The target was protein adenylyltransferase from Methanobacterium subterraneum.

Target sequence: MKREIREQVEKFLEKQDAVVLSYLFGSVAQQRAGKLSDVDLAVYLDETLNSYEKFDLELGLLSDLGDIIGTDRVDLVVMNDAPISLNFEVINANHPLFIRDKDL

Starting minibinder: QEEEEIKEALEELKEELEELKEEIKKSGVTDEEDRKEFKRALVKIYRKFRKVRKEVERFEGPEALREELKALKQEINDVLQ

Predicted complex (target, then binder):
């Protein structure tokens, strides 16, 4: 993913109050992506959101991220509800995009 | 004129959503790759929905259109549940 696009993604995610953590993973994170490769993203969302609210936010994020990145081949993992093995893959890829810092 | 164009767009969205629901029923969601493809298709419908919703909000559209939008949004959210 280009540096300018990554910065736009990070800025976008920072503005999403319910996004607590965000990661890049998969082939893009490992620098093996071609033009047809998926962009794999993961987010950890505010724990107070119910299932409907999380999916609603997921759809909105995918829509906006598709515009920013310039492809509809964007996949998003909601870590709150994902299997442990998938979350382990995300963390082990170790490409954080945004981690929300709480101020004092 | 503007309201009629919005109603036509809503009808097209409903048809697209029903086609997606039929394809999911026909194929099933058997693995993660199938789920990703169906989710991608759903996001395309959702993008069109957002454009229509934005137009209805901009014109302060009638209550009936807003209720149709709410119902359609719930259908979209339920498709892969």
């Amino acid at each position: 993913m280009k540096r300018e696009i990554r910065e736009q993604v990070e800025k976008f995610l920072e503005k999403q109050d319910a996004v607590v953590l965000s990661y890049l993973f998969g082939s893009v994170a490992q620098q093996r992506a071609g033009k047809l490769s998926d962009v794999d993203l993961a987010v950890y969302l505010d724990e107070t959101l119910n299932s409907y609210e999380k999916f609603d936010l997921e759809l909105g994020l995918l829509s906006d991220l598709g515009d920013i990145i310039g492809t509809d081949r964007v996949d998003l993992v909601v870590m709150n509800d994902a299997p442990i093995s998938l979350n382990f893959e995300v963390i082990n890829a170790n490409h954080p995009l945004f981690i929300r810092d709480k101020d004092l | 004129q503007e309201e009629e164009e919005i109603k036509e767009a809503l009808e097209e969205l409903k048809e697209e959503l029903e086609e997606l629901k039929e394809e999911i029923k026909k194929s099933g969601v058997t693995d993660e790759e199938d789920r990703k493809e169906f989710k991608r298709a759903l996001v395309k419908i959702y993008r069109k929905f957002r454009k229509v919703r934005k137009e209805v909000e901009r014109f302060e559209g009638p209550e009936a259109l807003r209720e149709e939008l709410k119902a359609l949004k719930q259908e979209i959210n339920d498709v892969l549940q």

Every structure and binding change described here is a computational prediction, not an experimental observation.

The first candidate made two changes to the binder, E60→G/N77→M. E60 sat in a loop with no steady target contact, while N77, on helix 3, hydrogen-bonded to the target's Y52 and rested against it. The pair was predicted to bind more tightly and became the working design. M77 spread across target residues Y52, F55 and D56, and the binder's Y46 and R50 gained hydrogen bonds. G60 still made no steady contact, so methionine covering the aromatic patch is the likelier explanation, though neither change was tried alone.

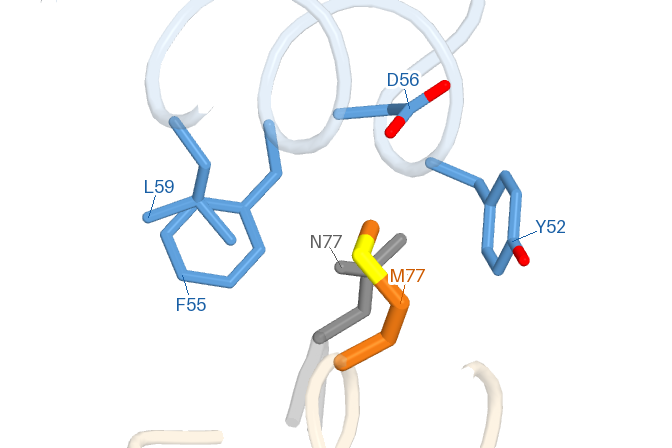
N77→M beside target residues Y52, F55, D56 and L59, with the old side chain gray, the new one orange and the target's residues blue. Here and below, any dashes link polar atoms that lie close in one sampled model; the description keeps to bonds found in a majority of the models.

Next came K36→G/L42→V on helix 2, where K36 formed a salt bridge with the target's D75 and L42 lay against its L59. This candidate was predicted to bind far more weakly and was dropped. G36 lost hold of the target, and V42 only grazed L59. The missing charge pair, thinner packing and glycine's tendency to loosen helices could all have contributed.

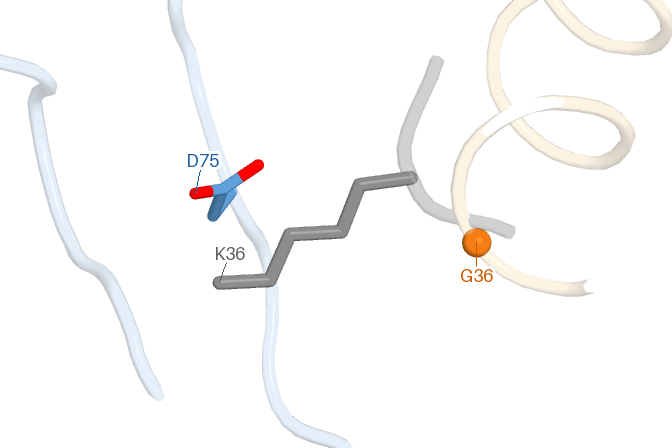
K36→G and the target's D75.

Q74→K/M77→K put two lysines on helix 3. Q74 had only brushed the target's Y52, whereas M77 covered Y52, F55 and D56. Binding was predicted to be much weaker, and the binder could not be placed on the target with confidence. That left no contacts to interpret, although charged groups generally make poor replacements for hydrophobic packing.

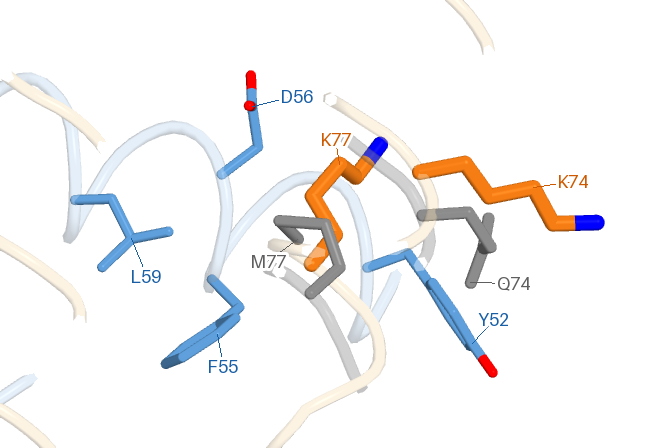
Q74→K/M77→K with target residues Y52, F55, D56 and L59.

R47→Q replaced a helix 2 arginine that paired with the target's D67, leaned on S63 and hydrogen-bonded to that serine's backbone. Predicted binding was about the same, and the working design kept R47. Glutamine still touched S63 and hydrogen-bonded to D67, which suggests that a neutral polar contact could stand in for the salt bridge.

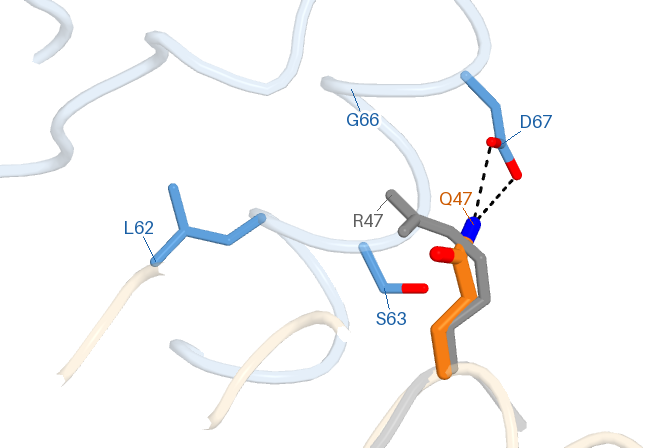
R47→Q near the target's L62, S63, G66 and D67.

K39→L/R40→M exchanged two charges on helix 2 for hydrophobic side chains. K39 had paired with the target's E58, and R40 with its D38 and D75 while lying against R73. The candidate was predicted to bind more weakly. Both new residues found the target's L62, and L39 also reached F55, but this packing apparently did not repay the lost salt bridges, which included one from binder K44 to target D72.

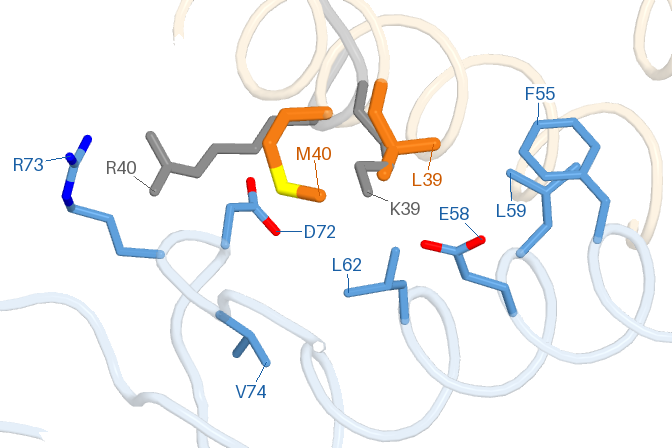
K39→L/R40→M among target residues F55, E58, L59, L62, D72, R73 and V74.

V43→I/R50→M also altered helix 2. V43 nestled against the target's L62 and S63, while R50 paired with D64 and hydrogen-bonded to the target backbone at G60. Predicted binding weakened sharply. I43 touched L59 and L62 but no longer S63, and M50 had no steady partner. From this pair alone, either change could have been responsible.

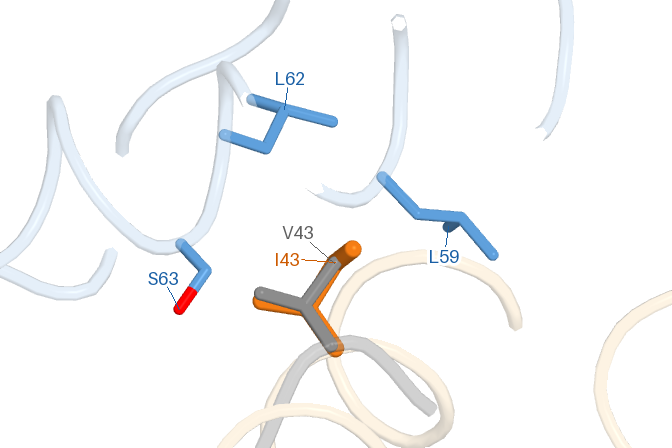
V43→I beside the target's L59, L62 and S63.

M77→K was then tried by itself, replacing the methionine that lay across the target's Y52, F55 and D56. It was predicted to bind far more weakly, again with no reliable placement. Lysine here was therefore enough to do the damage, probably because a charged tip suits the aromatic patch poorly.

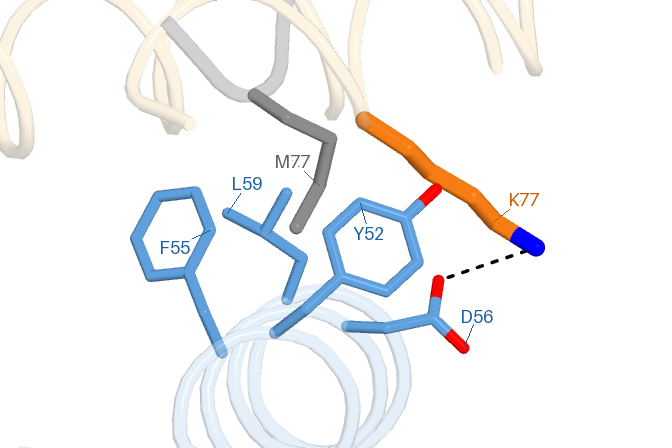
M77→K with target residues Y52, F55, D56 and L59.

R40→N shortened the side chain bridging the target's D38 and D75. The result was much weaker predicted binding. N40 only skimmed the target's V74, and a new hydrogen bond from binder K39 to the backbone of target L76 did not compensate. Asparagine seemingly lacked both the reach and the charge for the two aspartates.

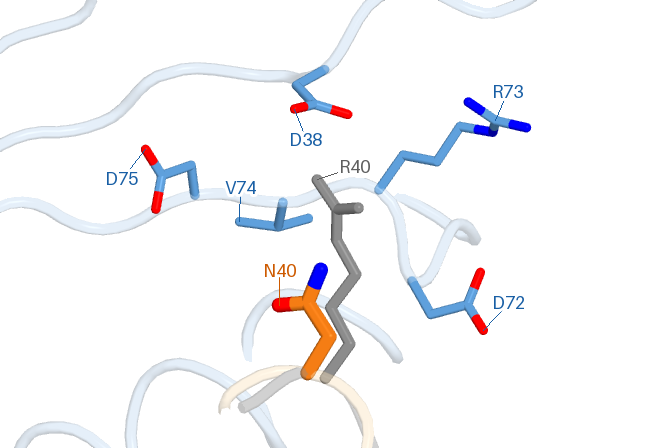
R40→N near the target's D38, D72, R73, V74 and D75.

R40→K swapped the same bridging arginine for another positive residue. This candidate was predicted to bind more weakly, though the loss was smaller than with asparagine. Lysine kept the salt bridge to target D38 but lost D75 and the contact with R73. Charge probably helped, but arginine's broad tip seemed necessary to engage both acids.

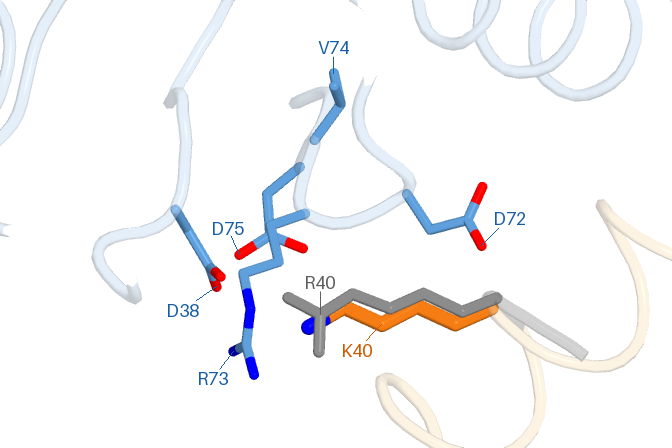
R40→K near the target's D38, D72, R73, V74 and D75.

Y46→F removed the hydroxyl from a helix 2 tyrosine that hydrogen-bonded to the target's D56 and lay over its L59 and G60. Predicted binding hardly moved, and tyrosine stayed. Phenylalanine preserved the packing without the hydrogen bond, so the ring likely did most of the work.

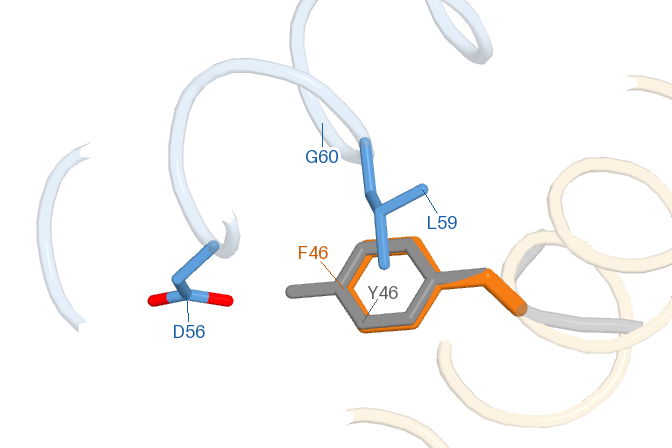
Y46→F with target residues D56, L59 and G60.

V43→I on its own added one carbon to the valine seated against the target's L62 and S63. It was predicted to bind far more weakly. Isoleucine again traded S63 for L59, and the binder's Y46 lost its hydrogen bond to target D56. The site may be so snug that extra bulk shifts neighbouring contacts.

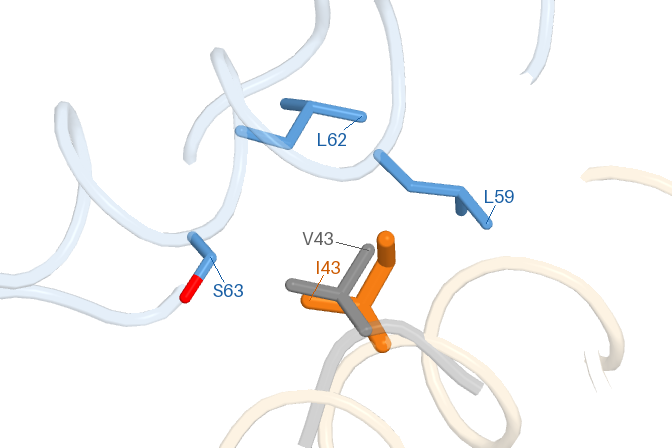
V43→I with target residues L59, L62 and S63.

V43→A/M77→L shrank that valine, which touched target L62 and S63, and replaced the methionine over Y52, F55 and D56. Weaker binding was predicted. L77 kept all of methionine's partners, but A43 held only L62, and the binder's R47 also lost S63. An underfilled site at position 43 is plausible, although leucine's share could not be separated.

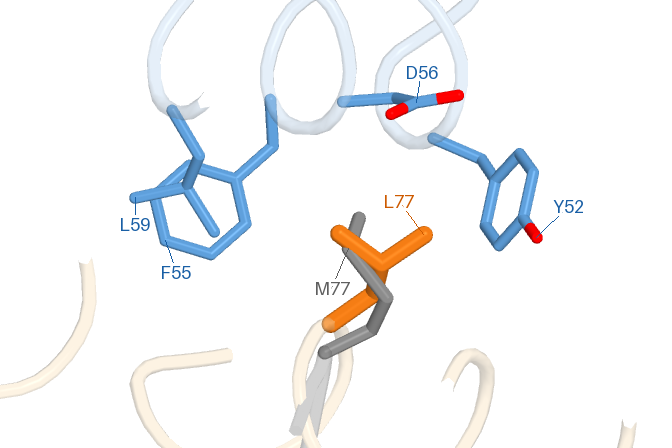
M77→L beside the target's Y52, F55, D56 and L59.

K36→T/V43→L changed the lysine paired with target D75 along with the valine against L62 and S63. The combination was predicted to bind much more weakly. T36 made no lasting contact, L43 touched only L62, and binder K44 lost its salt bridge to target D72. Lost charge pairing and crowding at position 43 may both have mattered.

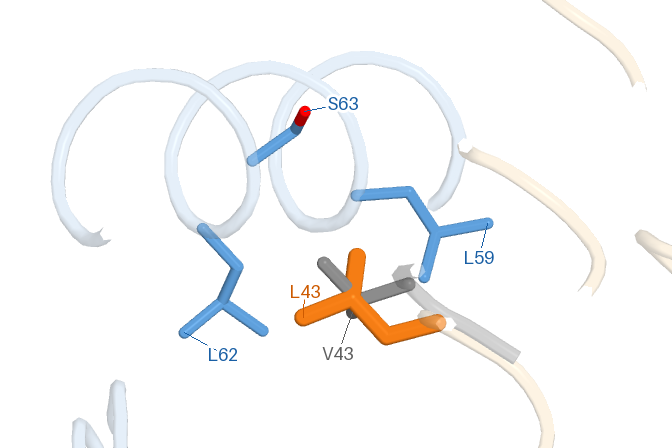
V43→L beside the target's L59, L62 and S63.

In K39→R/R40→Q, the outgoing lysine had paired with the target's E58 and the outgoing arginine with D38 and D75. This candidate was predicted to bind more weakly. R39 bridged target E58 and D75, touched L62 and hydrogen-bonded to the L76 backbone, while Q40 merely brushed D72 and V74. Even a well-connected arginine next door apparently could not replace the one at position 40.

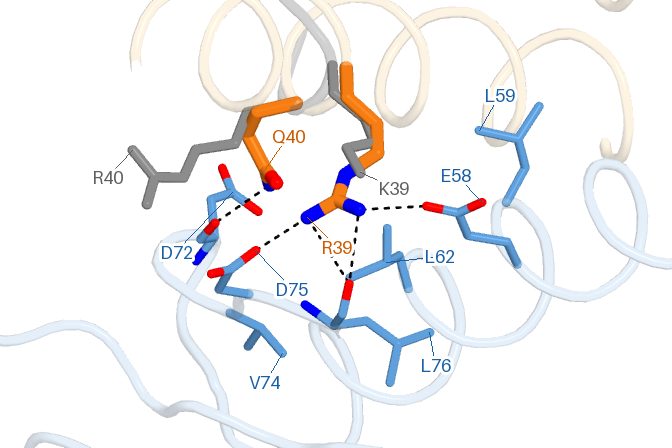
K39→R/R40→Q among target residues E58, L59, L62, D72, V74, D75 and L76.

Q74→E placed an acid on helix 3 where glutamine had grazed the target's Y52. Predicted binding was essentially unchanged, and the change was not kept. E74 hydrogen-bonded to Y52 and rested against it, but the new contacts brought no evident benefit.

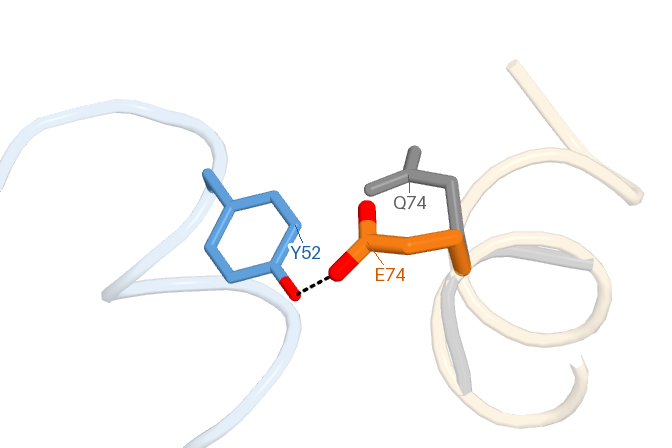
Q74→E and the target's Y52.

R50→I/I76→M replaced the arginine holding the target's D64 and G60 backbone, plus a helix 3 isoleucine that just reached target L59. Binding was predicted to be far weaker. I50 had no steady contact, M76 settled against target F55, and binder Y46 lost its packing on target G60. Isoleucine's branching near the backbone or repacking around M76 might have disturbed the fit.

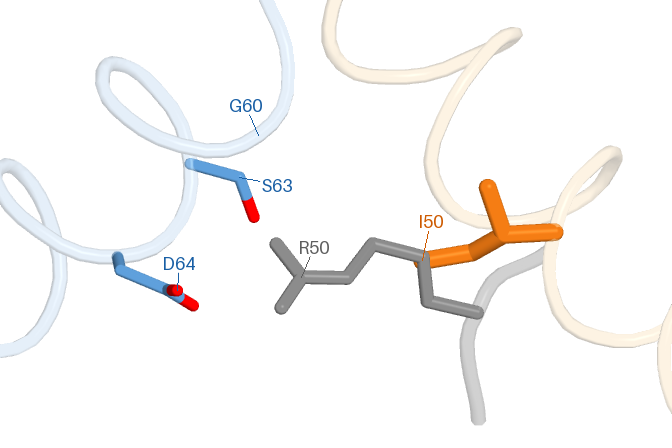
R50→I near target residues G60, S63 and D64.

K36→V/R40→N changed both residues that paired with the target's D75, with R40 also serving D38. It was predicted to bind much more weakly. V36 still touched D75 but could not form a salt bridge, and N40 scarcely reached target V74. Since R40→N alone had caused a large loss, the valine's effect remained unclear.

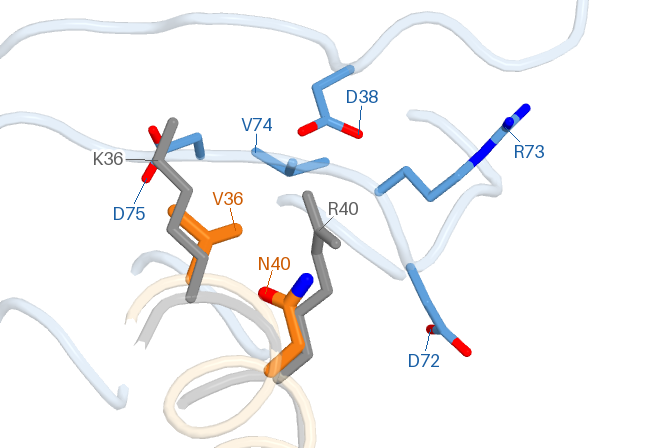
K36→V/R40→N with the target's D38, D72, R73, V74 and D75.

R50→L changed only the arginine linked to the target's D64 and G60. The candidate was predicted to bind about as tightly as the working design, which stayed as it was. L50 made no steady contact, so arginine's interactions appeared dispensable. Their loss alone was thus unlikely to explain the earlier paired changes involving position 50.

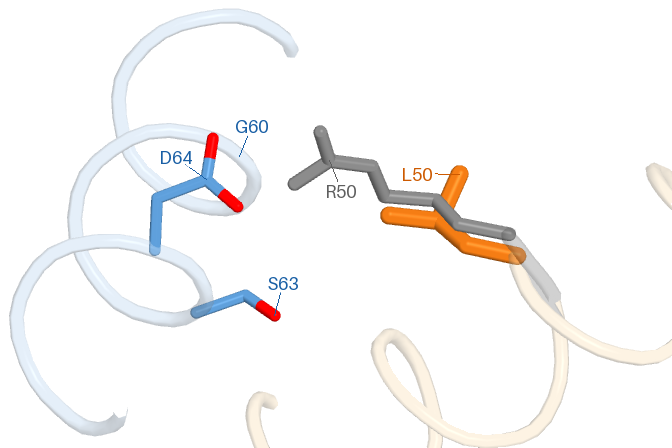
R50→L near target residues G60, S63 and D64.

R47→K put lysine in place of the arginine that paired with target D67 and held S63 through packing and a backbone hydrogen bond. It was predicted to bind more tightly and became the working design. K47 kept the salt bridge and the packing but gave up the hydrogen bond, so the contacts did not explain the gain.

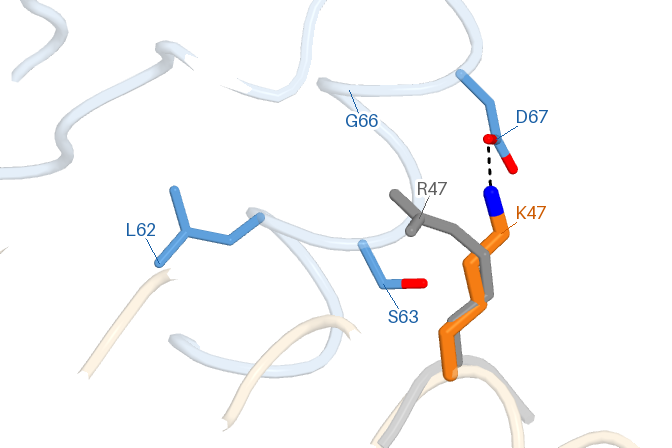
R47→K near the target's L62, S63, G66 and D67.

The best design overall carried R47→K/E60→G/N77→M. It was predicted to bind more tightly than the starting minibinder, with a confidently modelled interface.

Final sequence: QEEEEIKEALEELKEELEELKEEIKKSGVTDEEDRKEFKRALVKIYKKFRKVRKEVERFGGPEALREELKALKQEIMDVLQ

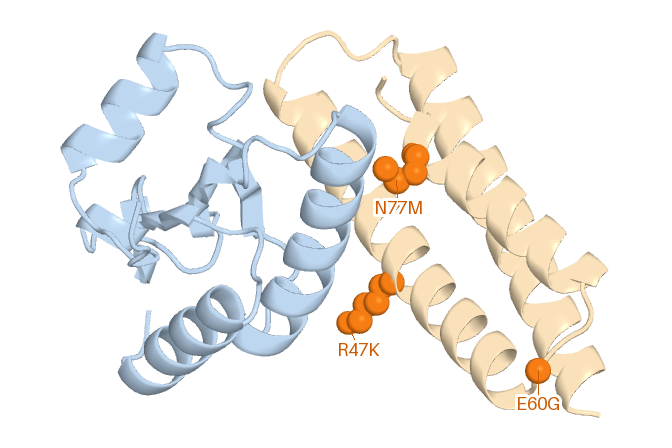
The final complex, with the target pale blue, the binder pale orange and side chains that differ from the start shown as orange spheres.

For this target, the predictions favored closely fitted hydrophobic side chains bordered by positive charges. The clearest preferences on the binder were arginine at 40 to span target D38 and D75, valine at 43 against target L62 and S63, and methionine at 77 over target Y52 and F55. Position 46 accepted either tyrosine or phenylalanine, and lysine did best at 47, facing target D67. The binder also retained L42 for packing and K36, K39, K44 and K73 opposite target acids, though none was tested alone, while position 50 tolerated leucine. The predictions argued against replacing R40, even with lysine, enlarging V43 or putting lysine at 77, and an added hydrogen bond was no guarantee of tighter predicted binding.